Engineer: The target, from an Actinoplanes ATP-dependent DNA ligase, is: MNEPPAVTEPAFVLHDHRKPRPHFDLRLEQDGVLRSWALPRGLPTDPARNRLAIAVPDHALDHLTYTDEHKFIADIGWWQPEDSNDRRLLFTLHGRGPARRYALIHTGGTSWLAHLTKDQPAA

The starting minibinder is: MSKLNKKIFKIAKKKIEKYLRKMYGAKGKVILSDKMLSELIEDDEENKAVYYKAFKEAYKKALQ

The predicted pose of the binder on its target:
């Protein structure tokens, strides 16, 4: 695999996962693991419409490129944290298409809110 | 919103919270606000079928 020196940036993967029902999984490399959320309706595509994210157990880093007949890579690349704390992550995903900036906001229990920010990286 | 509709929504929300926790193997409770539940099922034909069962059961329970 031909990767530039930027491979030191933390990785992310968005899995398209077909079991037990179609959903997405967002996994962010942080502190040596893949911190993970299930996304029953995927990432938001409209700043006015937020999406549910459910925190699930961390995965080992080798899951970054894992696929099988029920799990596919919908997007993959690196991510850039901006303003973050234990209850809110502000970050940009640098995947296969244009960079997209999101927030994940903890709302209680394992529930988080995924938000597409109005301000997006310049094209 | 009618008193019956509020009861149905409350019951369905609890059923959906339990369903999501089990489905995704979450280690703790899934807690949905009314807004999140509405957004979860709104304008998503594929996912509406998944949650329809919870509302059907909630309706039956609310009439008891």
């Amino acid at each position: 695999m031909n990767e530039p020196p930027a491979v030191t940036e933390p990785a992310f993967v968005l899995h398209d996962h077909r079991k037990p029902r179609p959903h997405f999984d967002l996994r962010l490399e942080q502190d040596g693991v893949l911190r993970s959320w299930a996304l029953p309706r995927g990432l938001p595509t409209d700043p006015a419409r937020n999406r549910l994210a459910i925190a699930v157990p961390d995965h080992a880093l080798d899951h970054l490129t894992y696929t099988d007949e029920h799990k596919f890579i919908a997007d993959i690349g690196w991510w850039q944290p901006e303003d973050s704390n234990d209850r809110r992550l502000l970050f940009t995903l640098h995947g296969r298409g244009p960079a997209r900036r999101y927030a994940l906001i903890h709302t209680g229990g394992t529930s988080w809110l995924a938000h597409l920010t109005k301000d997006q990286p310049a094209a | 919103m009618s008193k019956l509709n509020k009861k149905i929504f409350k019951i369905a929300k609890k059923k959906i919270e339990k369903y999501l926790r089990k489905m995704y193997g979450a280690k703790g409770k899934v807690i949905l606000s009314d807004k999140m539940l509405s957004e979860l099922i709104e304008d998503d034909e594929e996912n509406k079928a998944v949650y329809y069962k919870a509302f059907k059961e909630a309706y039956k329970k609310a009439l008891q």

What does the site look like?

Analyst: Target strands supply Ala38, Leu52, Ile54 and Leu113, near loops bearing Arg21, Arg41, Arg49 and Thr110. The binder meets them with its first two helices, the connecting loop and part of its third helix. All structures and effects on binding here are a prediction model's presumably reasonable guesses, not measurements.

Engineer: Each step alters the template, the best design so far. What about glycine in place of Met36, in the binder's second helix?

Analyst: The design is less likely to bind, by the model. Methionine rests against target Leu52 and Leu113. Glycine has no side chain to reach them, and binder Leu40 also loses Leu52, which probably leaves this hydrophobic patch poorly covered.

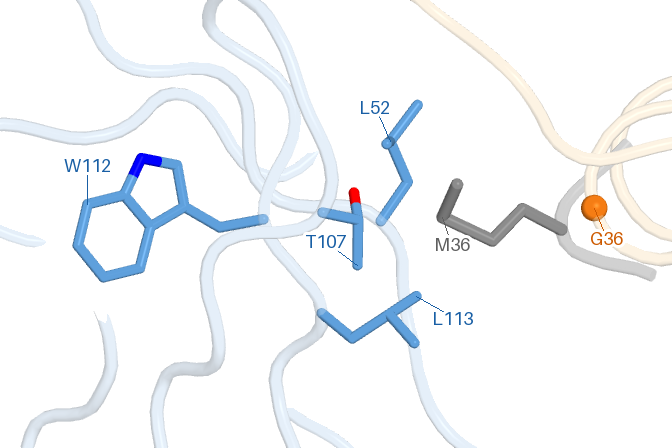
Glycine in place of Met36 near target Leu52 and Leu113, with the old side chain gray, the new residue orange and target residues blue. Dashes in these pictures mark polar contacts in a single prediction; the text goes by what most predictions agree on, which may be fewer bonds.

Engineer: And glutamate in place of Asp43, in the same helix?

Analyst: The model finds binding more likely, so this becomes the template. Glutamate keeps the backbone hydrogen bond to target Arg41 and adds salt bridges with Arg41, Arg49 and Arg51. Its extra carbon seems to bring the negative charge within their reach, outweighing lost contacts with target Thr110 and Leu113.

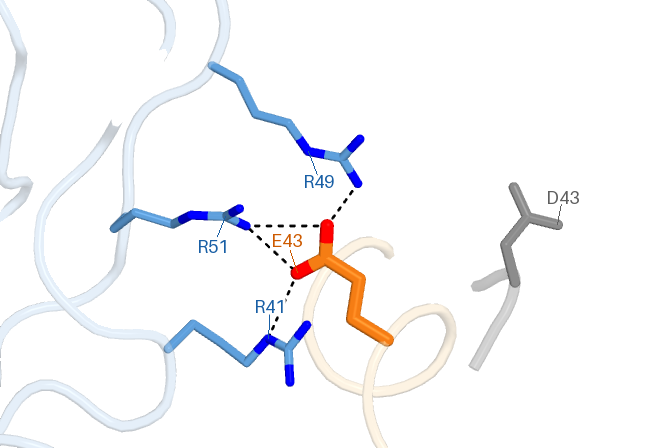
Glutamate in place of Asp43 near target Arg41, Arg49 and Arg51, with the old binder laid onto the new pose.

Engineer: Leucine in place of Lys27, in the connecting loop?

Analyst: That is less likely to bind, by the model. Both residues share a backbone hydrogen bond with target Ala55 and lie along Ala55 to Pro57. The cost may arise elsewhere: despite some new contacts, binder Glu43 and Asp44 lose their salt bridges to target Arg51 and Arg21, respectively.

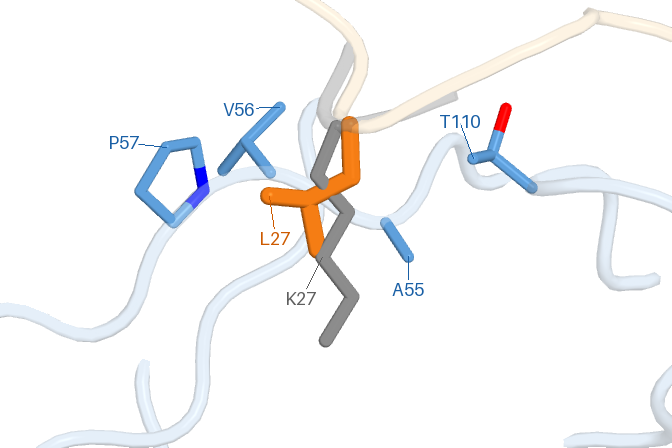
Leucine in place of Lys27 near target Ala55, Val56 and Pro57.

Engineer: What does glutamine in place of Met23 do, in the first helix?

Analyst: It lowers the predicted chance of binding. Methionine leans on target Pro20 and Arg21, while glutamine keeps only Pro20, and binder Tyr19 loses its hydrogen bond to Arg21. A nonpolar side chain may fit better here.

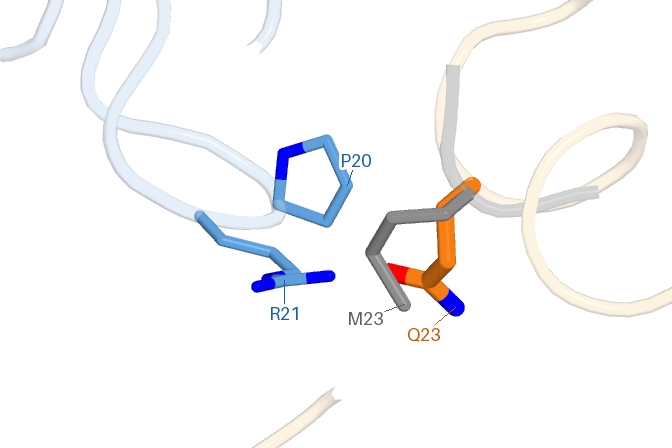
Glutamine in place of Met23 near target Pro20 and Arg21.

Engineer: Isoleucine in place of Gly25, in the connecting loop?

Analyst: Binding becomes far less likely, by the model. Either residue only grazes target Val56 and Pro57, so the contacts don't explain the drop.

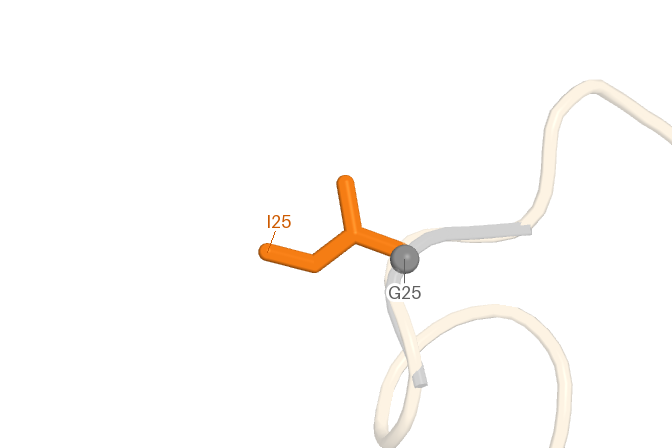
Isoleucine in place of Gly25, with no target residue close enough to draw.

Engineer: Next to it, arginine in place of Ala26?

Analyst: The model considers this far less likely to bind, and cannot place the binder with confidence. Alanine sits lightly against target Ile54, Ala55, Val56 and Thr110. A long, charged side chain may not fit those largely nonpolar surroundings.

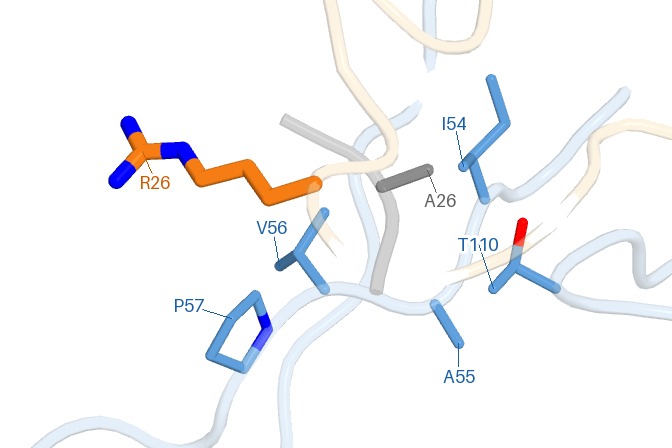
Arginine in place of Ala26 near target Ile54, Ala55, Val56 and Thr110.

Engineer: How about threonine in place of Asp44, just after the second helix?

Analyst: By the model, it is less likely to bind. Aspartate forms a salt bridge with target Arg21, whereas neutral threonine makes no lasting contact. Binder Tyr19 also loses its hydrogen bond to that arginine, and new nonpolar contacts elsewhere apparently don't compensate.

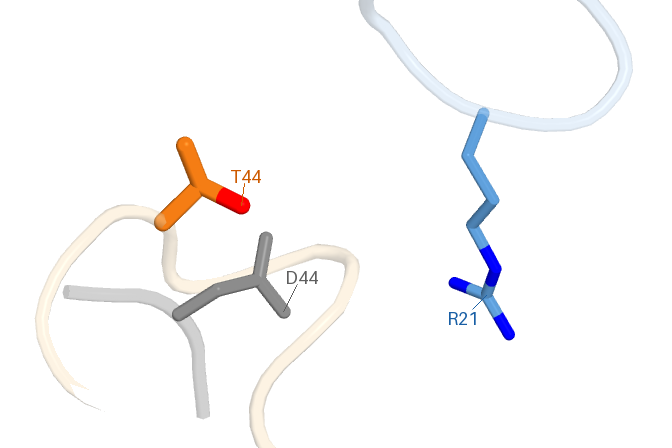
Threonine in place of Asp44 near target Arg21.

Engineer: Tryptophan in place of Glu43?

Analyst: The predicted likelihood of binding falls. The ring lies against target Pro40 and Arg41, but the salt bridges to Arg41, Arg49 and Arg51 disappear. This cluster seems to prefer opposite charge to bulk.

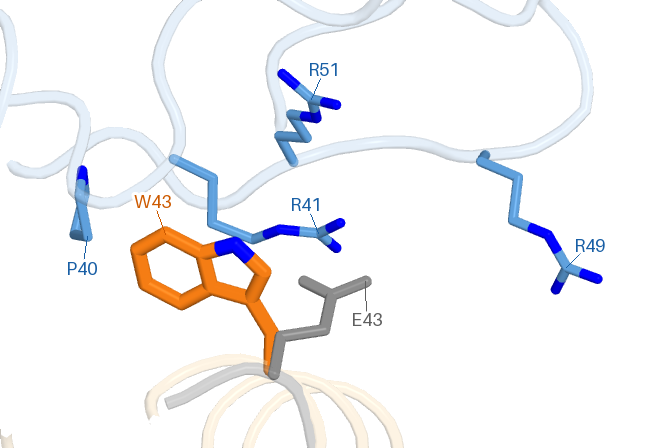
Tryptophan in place of Glu43 near target Pro40, Arg41, Arg49 and Arg51.

Engineer: Proline in place of Lys29, in the connecting loop?

Analyst: This is more likely to bind, by the model, and joins Glu43 in the template. The backbone hydrogen bonds to target Thr110 stay as they are, so contacts don't explain the gain. Proline restricts backbone rotation and may hold the loop in a suitable shape.

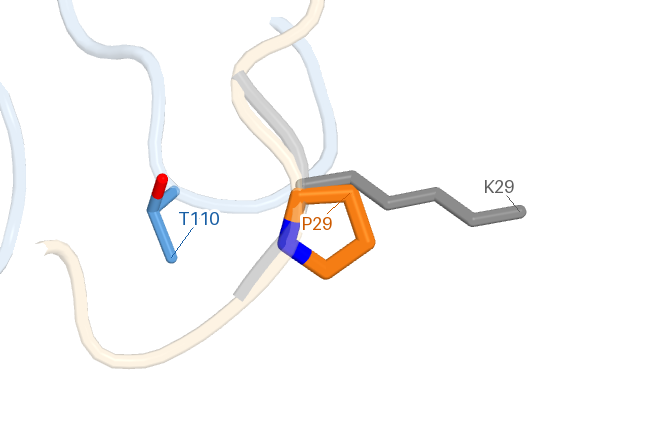
Proline in place of Lys29 near target Thr110.

Engineer: Tryptophan in place of Gly25?

Analyst: The model finds it about as likely to bind, and the template keeps glycine. Tryptophan also only skims target Val56 and Pro57, while elsewhere some salt bridges give way to packing. Size alone therefore can't explain the isoleucine result, although that change is made without binder Pro29.

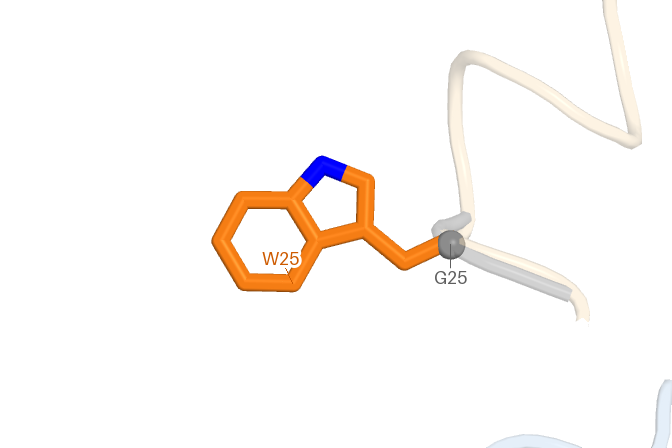
Tryptophan in place of Gly25, with no target residue close enough to draw.

Engineer: And arginine in place of Met23?

Analyst: Binding is less likely, by the model. The new side chain loses target Pro20 and puts positive charge beside target Arg21, which loses its bonds to binder Tyr19, Asp44 and Asn47. Repulsion plausibly adds to the poorer nonpolar fit suggested by glutamine.

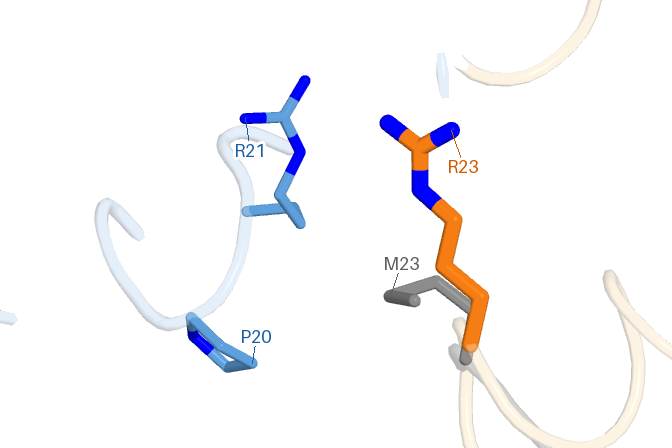
Arginine in place of Met23 near target Pro20 and Arg21.

Engineer: Glutamate in place of Asp44?

Analyst: The model rates that less likely to bind. Although the charge is the same, glutamate settles against target Arg41 and gives up the salt bridge to Arg21. Binder Glu46 loses its bridge to Arg21 too. Here the shorter acid seems better positioned.

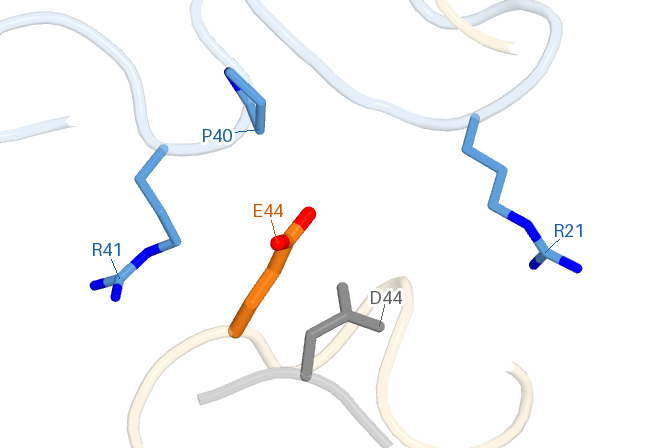
Glutamate in place of Asp44 near target Arg21, Pro40 and Arg41.

Engineer: What about lysine in place of Asp44?

Analyst: Its modelled chance of binding is lower. Lysine finds no steady partner, and binder Lys27 slips off target Ala55 and Val56. Threonine, glutamate and lysine all forfeit this position's salt bridge to target Arg21, which suggests a shared cause.

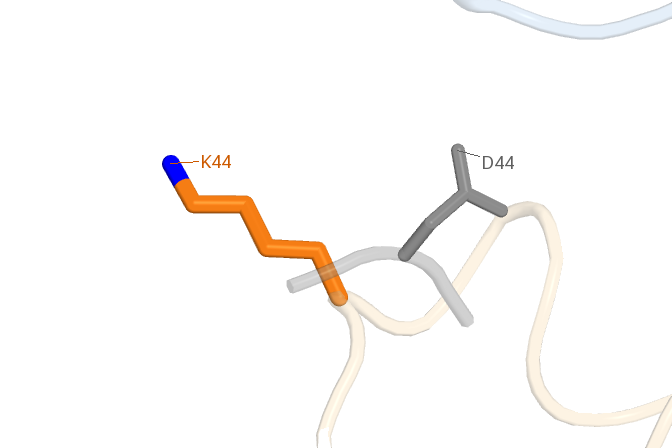
Lysine in place of Asp44, with the old binder laid onto the new pose and no target residue close enough to draw.

Engineer: Arginine in place of Leu32, in the connecting loop?

Analyst: That is far less likely to bind, by the model, which finds no reliable arrangement for the complex. Binder Leu32 nestles against target Leu52, and a charge probably suits that greasy surface poorly.

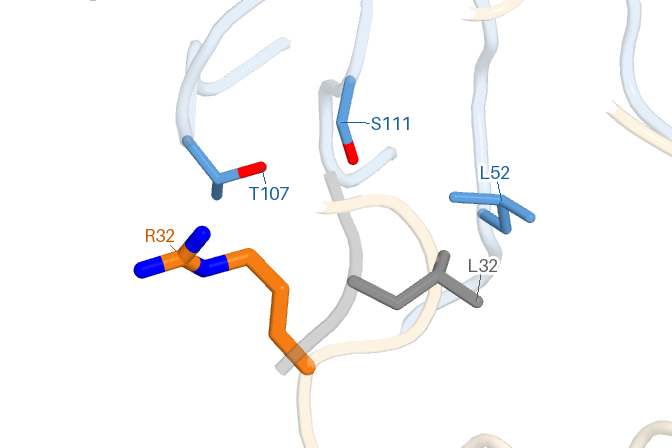
Arginine in place of Leu32 near target Leu52, Thr107 and Ser111.

Engineer: Asparagine in place of Met36?

Analyst: The predicted chance of binding drops sharply. Methionine covers target Leu52, whereas short, polar asparagine hardly reaches Leu52 or Leu113. As with glycine, lost hydrophobic contact is a plausible cause.

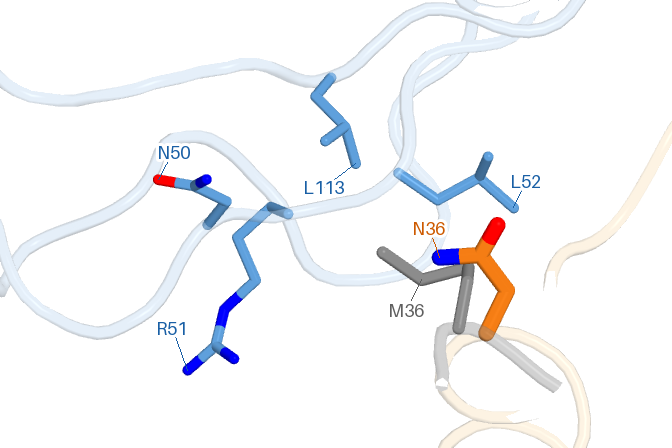
Asparagine in place of Met36 near target Asn50, Arg51, Leu52 and Leu113.

Engineer: Methionine in place of Ile31, in the connecting loop?

Analyst: By the model, binding is about equally likely, so isoleucine stays. Both lie over target Gly108 and Gly109 and hydrogen-bond to Ser111 through their backbone, a bond that needs no particular side chain.

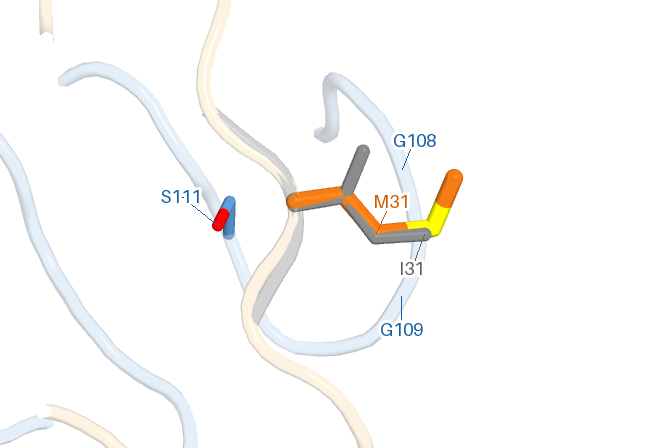
Methionine in place of Ile31 near target Gly108, Gly109 and Ser111.

Engineer: Glutamine in place of Glu39, in the second helix?

Analyst: The model makes this more likely to bind, and it becomes the template. Glutamate by now only brushes target Arg49 and Asn50. Glutamine rests against Arg49 and hydrogen-bonds to the backbone of Asn50, while binder Glu42 gains a salt bridge to Arg49. The amide can donate a hydrogen bond, unlike a carboxylate, which may explain its advantage.

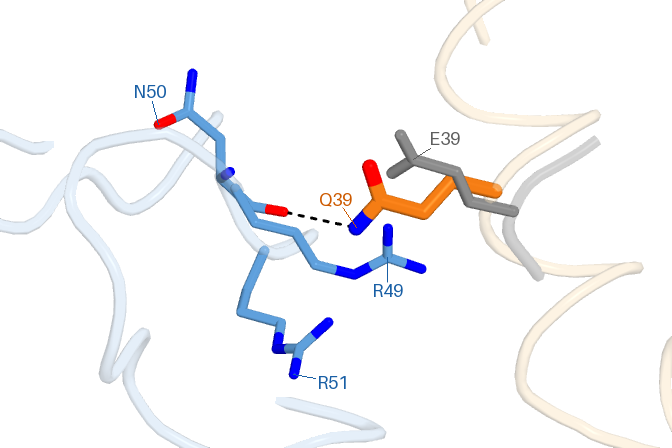
Glutamine in place of Glu39 near target Arg49, Asn50 and Arg51.

Engineer: Tyrosine in place of Met36?

Analyst: Binding is much less likely, by the model. The ring meets target Asn50 and Leu113 but leaves Leu52, and binder Glu42 loses its salt bridge to target Arg49. Every replacement here gives up close contact with Leu52, so methionine's flexible, nonpolar reach appears important.

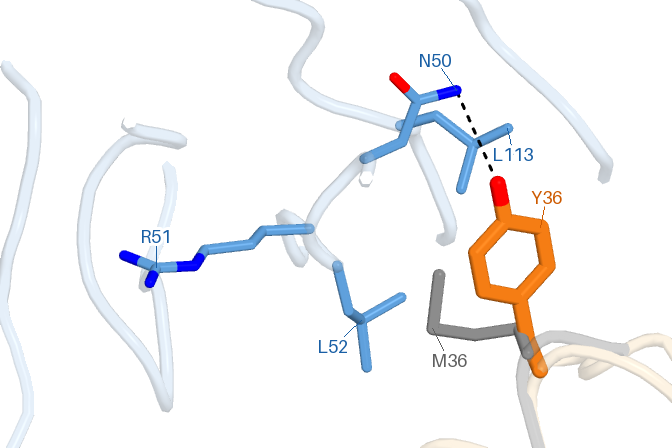
Tyrosine in place of Met36 near target Asn50, Leu52 and Leu113.

Engineer: Glutamate in place of Lys15, in the first helix?

Analyst: The predicted likelihood of binding is about unchanged, and lysine remains. Neither residue has a steady contact with the target, which probably explains why reversing the charge matters little.

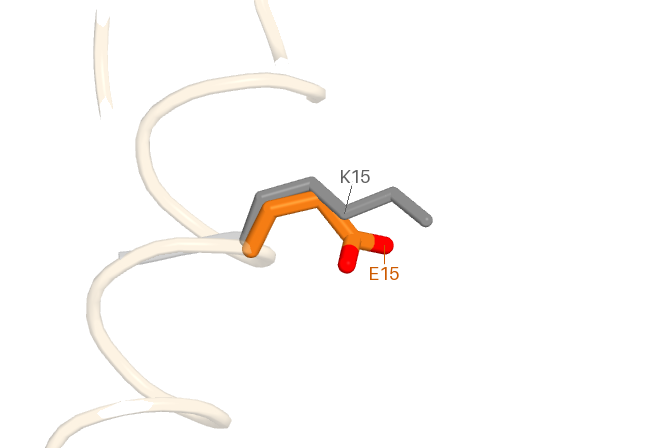
Glutamate in place of Lys15, with no target residue close enough to draw.

Engineer: Which design comes out best overall?

Analyst: The one carrying Pro29, Gln39 and Glu43. By the model, it is far more likely to bind than the start, and its interface is predicted with confidence. Its sequence is: MSKLNKKIFKIAKKKIEKYLRKMYGAKGPVILSDKMLSQLIEEDEENKAVYYKAFKEAYKKALQ

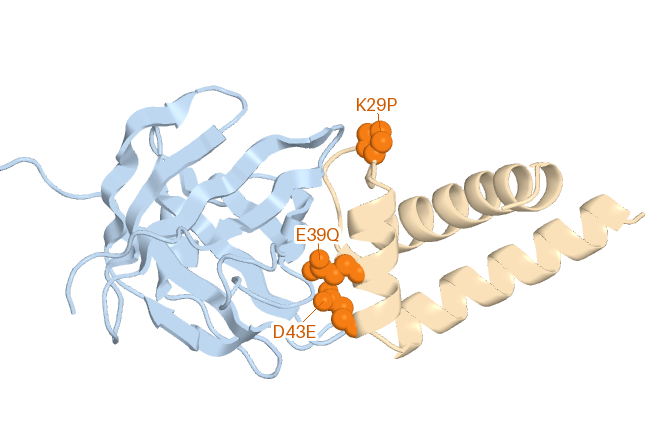
The final complex, with the target pale blue, the binder pale orange and the side chains that differ from the start as orange spheres.

Engineer: So what does this target want from a binder?

Analyst: The predictions favor nonpolar cover for target Leu52, from binder Leu32, Met36 and Leu40, and for target Pro20 and Arg21, from binder Met23. Binder Tyr24, never varied, lies against target His23, Ala38, Pro40 and Ile54. The connecting loop bonds through its backbone to target Ala55, Thr110 and Ser111, and fares best with small Ala26, Lys27 and rigid Pro29, while position 31 accepts isoleucine or methionine.

Around the target's arginines, the predictions favor precisely placed acids: the longer Glu43 for Arg49 and Arg51, Glu42 for Arg49, and the shorter Asp44 for Arg21, supported by binder Tyr19, Glu46 and Asn47. Position 39 does better with a neutral amide that can bond to the backbone of target Asn50. They argue against arginine at binder positions 23, 26 and 32, isoleucine at 25, and changes that uncover target Leu52 or sacrifice the salt bridges of binder Glu43 and Asp44 without compensation.